Scientist: The target is a toxin from Alphaproteobacteria, or possibly one domain of it. Its site is a hydrophobic patch bordered by acidic side chains.

The target sequence is: MDAFFGDFEWDSRKSEANLEKHGISFMDVLELFEAPYVTISSDRPTEVRWLAVGEVAGRVVAVVYTERSGRKRLISARMARSYEREAYYAHIGEAR

The starting 64-residue minibinder is: SELKEILSEEYMALIRAKIIARKMVKANPGNKKLKKILKGIKESLESAKKDLETLFEVIHEMQQ

The predicted pose of the binder on its target:
């Protein structure tokens, strides 16, 4: 079942699985895109994907998405790895 | 649907309010009124999120 929310879309079952596995629903992820974030490329053999790194509820989160028909299709969200956090803080000009 | 659009706009507005309020609290850490406002916004966000998730289920069921 696909959910559509403005410029975003996702599979609702993947959002539920992501919440169970990582404690982050894709509804929560929308916050990341409303503030500054950095995009890091996410290589795949068959699909162009992007990794957006930003804040969700005070935590630095990495979100995998692809672009589909002018929308961002959210695929997964997890806590950011250290190099991802460093790139994010460098982007927003904070030393941490 | 019109309800989905209105509730989605409410959710996004509450997200923006939370981001702004969090910045204000961080800049004014002793201000209890700002912390109370931020708490209220967070509670409203959780309620709006649950309503939208339920509405998505209802819309899906109506399309089947």
């Amino acid at each position: 079942m696909d959910a559509f929310f403005g410029d975003f879309e996702w599979d609702s079952r993947k959002s539920e699985a992501n919440l169970e596995k990582h404690g982050i629903s894709f509804m929560d992820v929308l916050e990341l895109f409303e503030a500054p974030y950095v995009t890091i490329s996410s290589d795949r053999p068959t699909e162009v994907r992007w990794l957006a790194v930003g804040e969700v509820a005070g935590r630095v989160v990495a979100v995998v998405y692809t672009e589909r028909s002018g929308r961002k299709r959210l695929i997964s969200a997890r806590m950011a790895r250290s190099y991802e956090r460093e790139a994010y803080y460098a982007h927003i000009g904070e030393a941490r | 649907s019109e309800l989905k659009e209105i509730l989605s706009e409410e959710y996004m507005a509450l997200i923006r309010a939370k981001i702004i309020a969090r910045k204000m609290v961080k800049a004014n850490p002793g201000n209890k009124k700002l912390k109370k406002i931020l708490k209220g916004i967070k509670e409203s966000l959780e309620s709006a999120k649950k309503d939208l998730e339920t509405l998505f289920e209802v819309i899906h069921e109506m399309q089947q």

How do they meet?

Colleague: Every structure and outcome here is a computed estimate, not a measurement. The binder's first helix lays Y11, M12 and I15 across target F5, M27 and L30, while its R16, K18 and R22 pair with target E34 and E31. Its second helix contributes K49, L52, F56 and H60. Mutations are always in the binder, and each variant is compared with the best so far, the working design.

Scientist: After K to L at position 49 and E to M at position 53, does it bind more or less avidly?

Colleague: Far less avidly, the prediction suggests. Binder K49 lies against target M27 and forms a salt bridge with target D28, while binder E53 only grazes M27. The variant has no reliable placement, perhaps because leucine cannot pair with the aspartate.

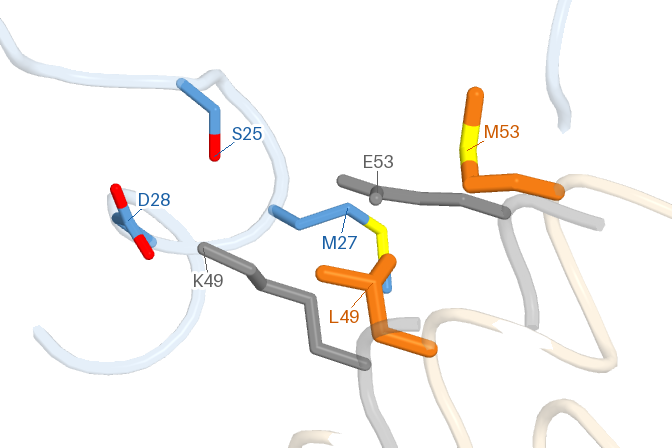
K to L at position 49 and E to M at position 53, with old side chains gray, new ones orange, and target S25, M27 and D28 blue. In every panel, a dashed line is a polar contact in that particular model; the text counts only contacts that most of the models share.

Scientist: Is the variant with K to G at position 4 and E to Q at position 53 predicted to bind more strongly?

Colleague: No, the predicted binding is weaker. Binder K4, early in the first helix, hydrogen-bonds to the backbone of target F4. Neither new residue holds a contact, and either could be responsible.

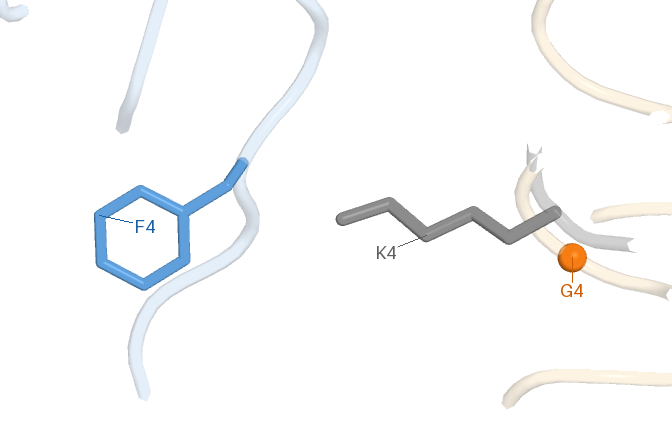
K to G at position 4, with target F4.

Scientist: Judge I to M at position 15, R to K at 16, E to K at 46 and M to A at 62. Does binding drop?

Colleague: Yes, predicted binding drops, and the pose becomes uncertain. Binder I15 nestles against target L30, E31 and E34, and binder R16 pairs with that E34. Even similar side chains may fit less well there, though the mutations at 46 and 62, off the interface, could contribute.

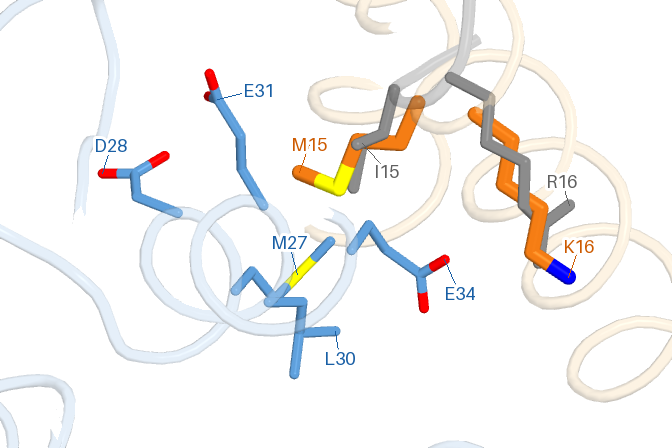
I to M at position 15 and R to K at 16, with target L30, E31 and E34.

Scientist: Would S to P at position 44 and Q to N at 63 hurt the binder's grip?

Colleague: No, they are expected to improve it, and both enter the working design. Neither second-helix position holds a target contact before or after, so the contacts don't explain the gain.

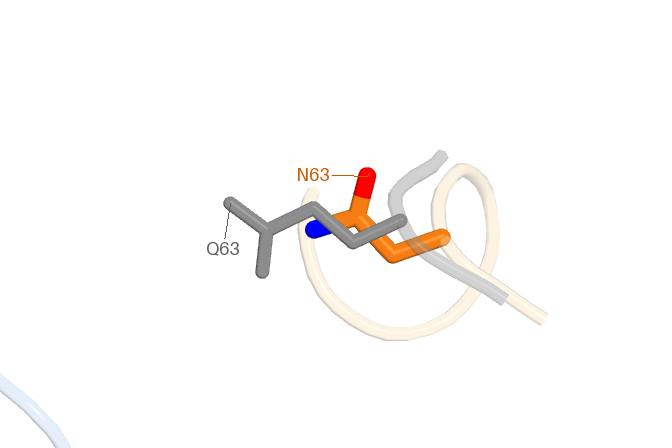
Q to N at position 63, with no target residue nearby.

Scientist: Are K to S at position 4, S to N at 8, R to Y at 16 and E to V at 53 likely to strengthen binding?

Colleague: No, they are predicted to weaken it greatly, leaving no dependable pose. Binder K4 bonds to target F4, binder S8 rests on target F5, and binder R16 pairs with target E34. Tyrosine lacks the charge for that pairing, one of several possible causes.

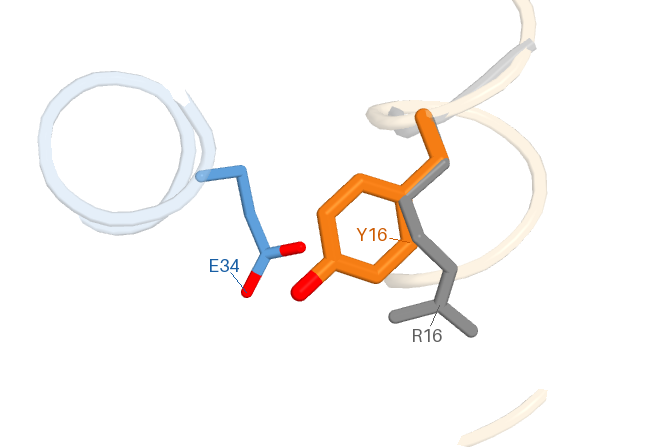
R to Y at position 16, overlaid on the earlier pose, with target E34.

Scientist: Could you check whether Y to F at position 11 and I to G at 15 give the target a stronger partner?

Colleague: A much weaker one, as modelled, with no settled placement. Binder Y11 sits against target F5 and M27 and hydrogen-bonds to the latter's backbone. Phenylalanine lacks the hydroxyl for that bond. Glycine removes the side chain touching target E31 and E34, and may also loosen the helix.

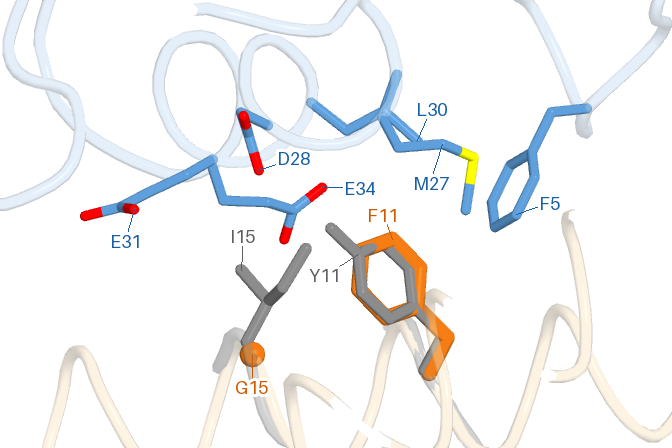
Y to F at position 11 and I to G at 15, overlaid on the earlier pose, with target F5, M27, E31 and E34.

Scientist: After K to Y at position 18, R to N at 22, K to M at 49 and E to W at 53, is binding more or less avid?

Colleague: Far less avid, by prediction. Binder K18 and R22 form salt bridges with target E31, as binder K49 does with target D28. Removing those charges opposite an acidic surface, while adding a bulky tryptophan, may be why no clear pose emerges.

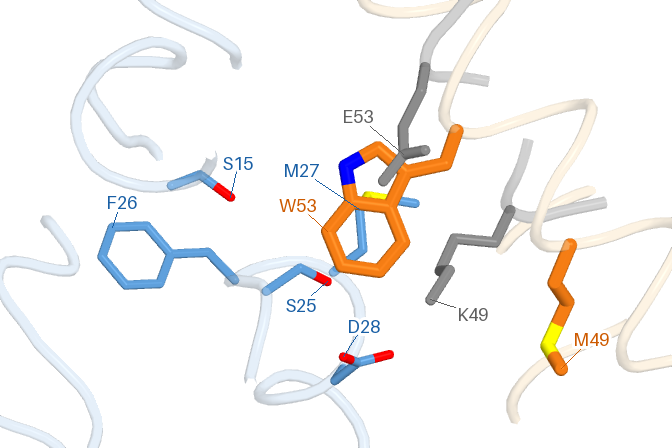
K to M at position 49 and E to W at 53, overlaid on the earlier pose, with target S25, M27 and D28.

Scientist: Should Y to V at position 11, I to N at 15, R to K at 16 and F to M at 56 make it bind more strongly?

Colleague: No, computed binding is much weaker and the placement is unreliable. Valine cannot reproduce binder Y11's hydrogen bond, and asparagine puts a polar group where binder I15 supplies nonpolar packing. Binder R16 and F56, touching target E34 and A3 respectively, also change, so no single cause stands out.

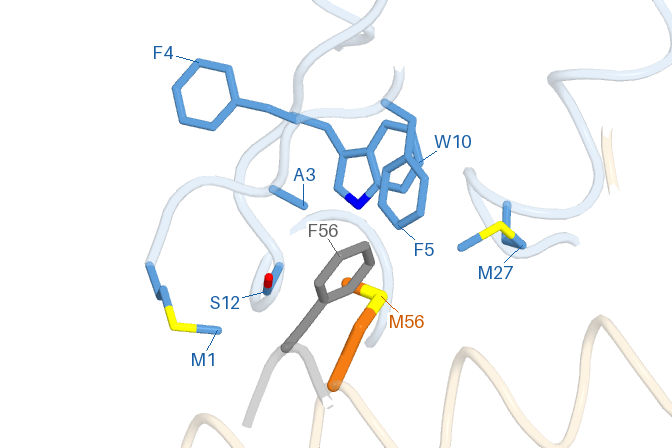
F to M at position 56, with target A3, F4, F5 and M27.

Scientist: Judge R to A at position 16 with E to A at 53. Does binding drop?

Colleague: Yes, modelled binding drops sharply, with no trustworthy pose. Binder E53 only skims target S25 and M27, whereas binder R16 both leans on target E34 and complements its charge. Losing the arginine seems the likelier cause, though it isn't isolated.

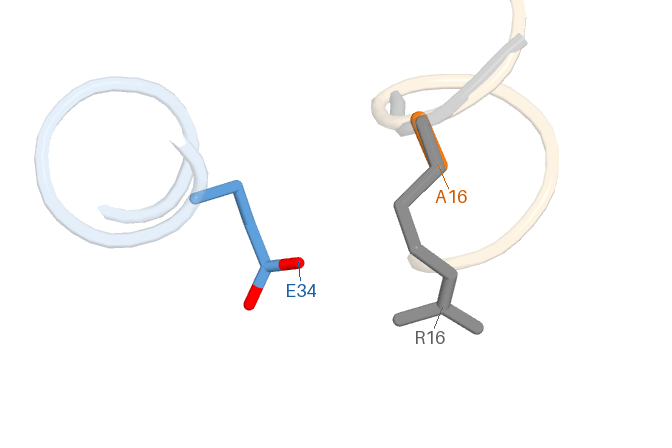
R to A at position 16, overlaid on the earlier pose, with target E34.

Scientist: Would S to G at position 8, I to A at 20, D to I at 51 and F to M at 56 hurt the grip?

Colleague: No, the predicted grip improves, and the working design takes all four. Binder position 8 now only brushes target F5, and position 56 trades packing on target A3 for light contact with F4, F5 and M27. Flexible methionine may suit that hydrophobic patch, but the contacts don't clearly explain the gain. Binder positions 20 and 51 stay off the interface.

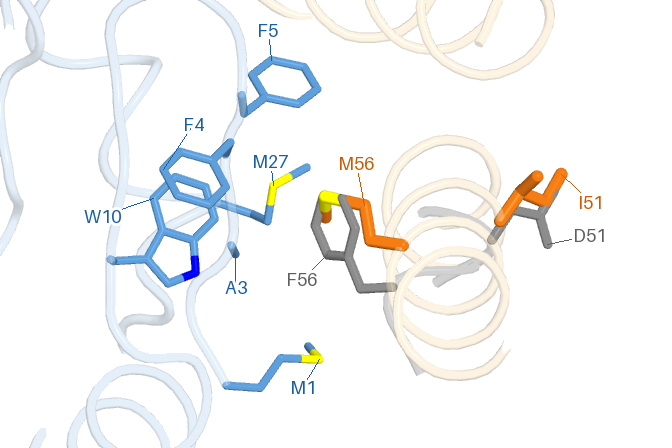
F to M at position 56 and D to I at 51, with target A3, F4, F5 and M27.

Scientist: Are K to L at position 4 and E to K at 9 likely to strengthen binding?

Colleague: No, they are expected to weaken it. Leucine loses the hydrogen bond to target F4. Binder position 9 has no lasting target contact either way, but its charge reversal could still matter.

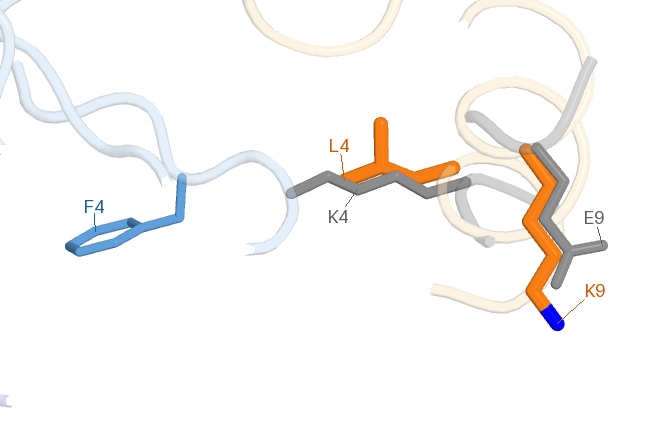
K to L at position 4 and E to K at 9, with target F4.

Scientist: Could you check whether I to E at position 6 and L to K at 45 make a stronger partner?

Colleague: The prediction is a far weaker one, without a definite pose. Neither original residue holds on to the target, so contacts offer no explanation. Swapping hydrophobic side chains for charged ones may disturb the binder's own fold.

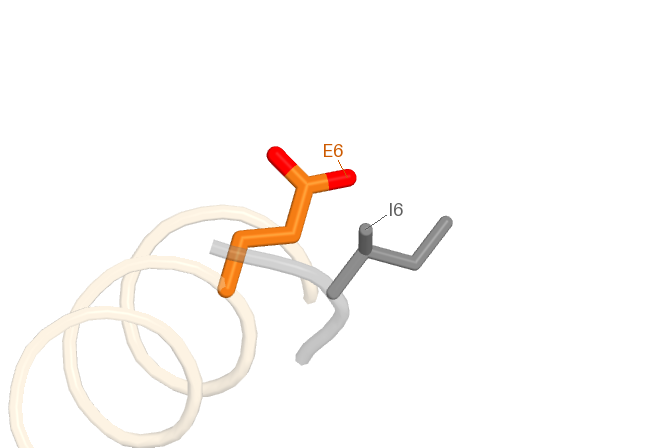
I to E at position 6, overlaid on the earlier pose, with no target residue nearby.

Scientist: After K to S at position 18 and K to R at 49, does it bind more or less avidly?

Colleague: More avidly, as computed, and both join the working design. Binder R49 keeps the contact with target M27 and the salt bridge to D28, while binder S18 gives up the bridge to target E31. Elsewhere, binder R22 settles against target A57 and G58, and binder Y11, I15 and R16 lose packing on target F5, L30 and E34 respectively. The gain could reflect either mutation or this readjustment.

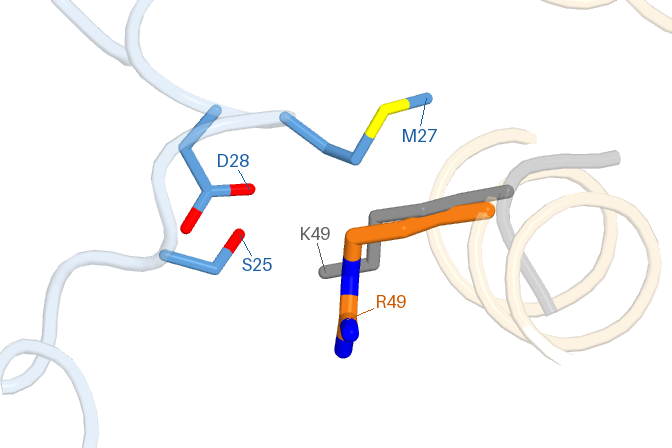
K to R at position 49, with target S25, M27 and D28.

Scientist: Is the variant with K to L at position 4 and R to K at 49 predicted to bind more strongly?

Colleague: No, predicted binding is comparable, and the working design stays. Lysine makes the same contacts with target M27 and D28 as arginine. The hydrogen bond to target F4 disappears without evident cost, so it seems dispensable in this setting.

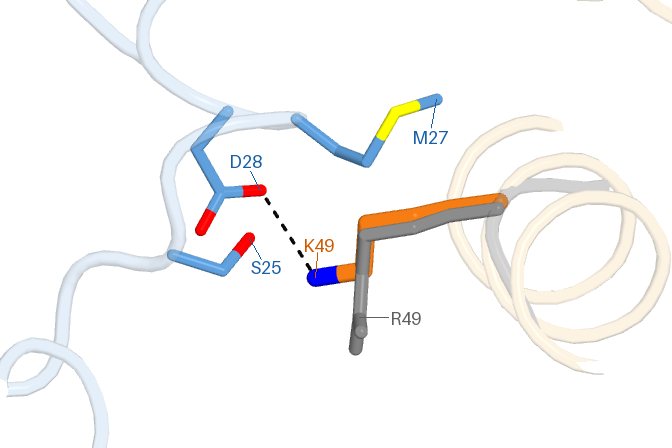
R to K at position 49, with target S25, M27 and D28.

Scientist: Judge R to E at position 22 with L to I at 52. Does binding drop?

Colleague: Yes, steeply in the prediction, and the placement becomes doubtful. Binder R22 rests on target A57 and G58, and glutamate there may be repelled by nearby target acids. Binder L52 fits against target F5 and M27, where isoleucine's different branching may sit poorly.

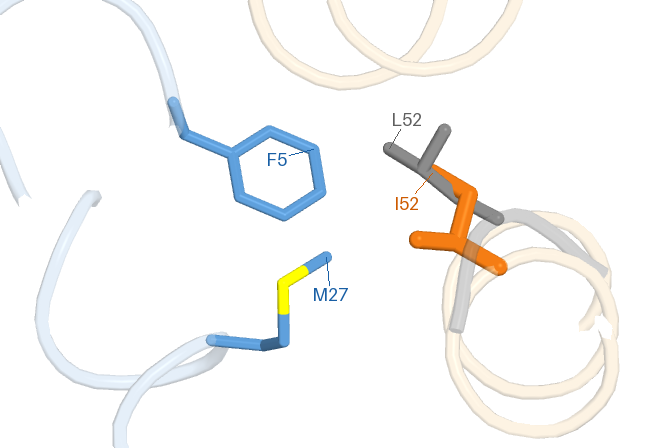
L to I at position 52, with target F5 and M27.

Scientist: Would K to E at position 4 and M to I at 56 hurt the grip?

Colleague: Yes, modelled binding weakens. Binder E4 merely grazes target F4, without the hydrogen bond. Binder I56 brushes target M1, A3 and M27 but no longer F4 or F5, and binder E53 loses its packing on target M27. Either mutation might account for the decline.

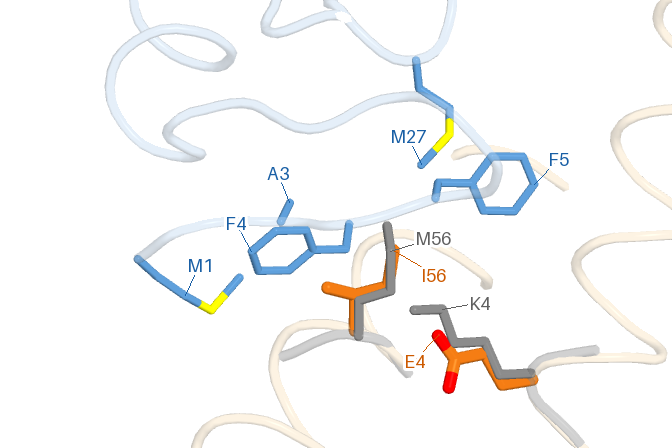
M to I at position 56 and K to E at 4, with target M1, A3, F4, F5 and M27.

Scientist: Which design comes out best overall?

Colleague: The one carrying G8, S18, A20, P44, R49, I51, M56 and N63. It is predicted to bind far better than the start, with a confidently modelled interface.

Its sequence is: SELKEILGEEYMALIRASIAARKMVKANPGNKKLKKILKGIKEPLESARKILETLMEVIHEMNQ

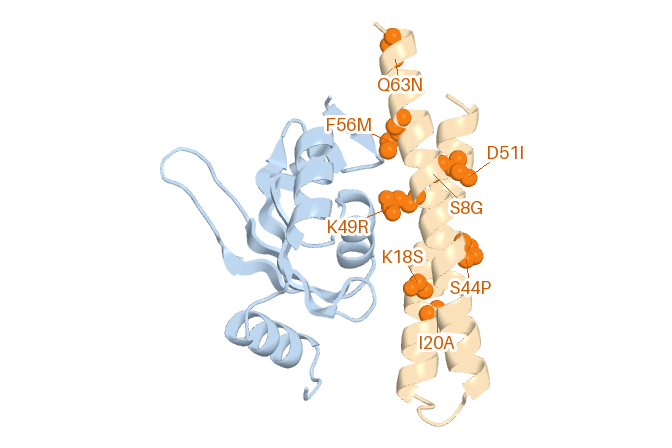
The whole final complex, with the target pale blue, the binder pale orange and side chains that differ from the start as orange spheres.

Scientist: So what does this target want from a binder?

Colleague: The predictions favor a hydrophobic center edged with positive charge. Binder Y11 supplies a ring and a hydrogen bond for target M27, and binder M12 and L52 together cover target F5, M27 and L30. Binder I15 and I19 lay nonpolar side chains along target E31 and E34. Around them, binder R16 pairs with target E34, binder K26 with target E55, and arginine or lysine at binder position 49 with target D28.

They also favor keeping binder R22 and M56, while K18 appears dispensable and the case for K4 is mixed. They disfavor stripping or reversing the positive charges at 16, 22 and 49, replacing Y11 or I15, and charging hydrophobic positions that may support the fold. Since the mutations all come in groups, each single-position preference remains an inference.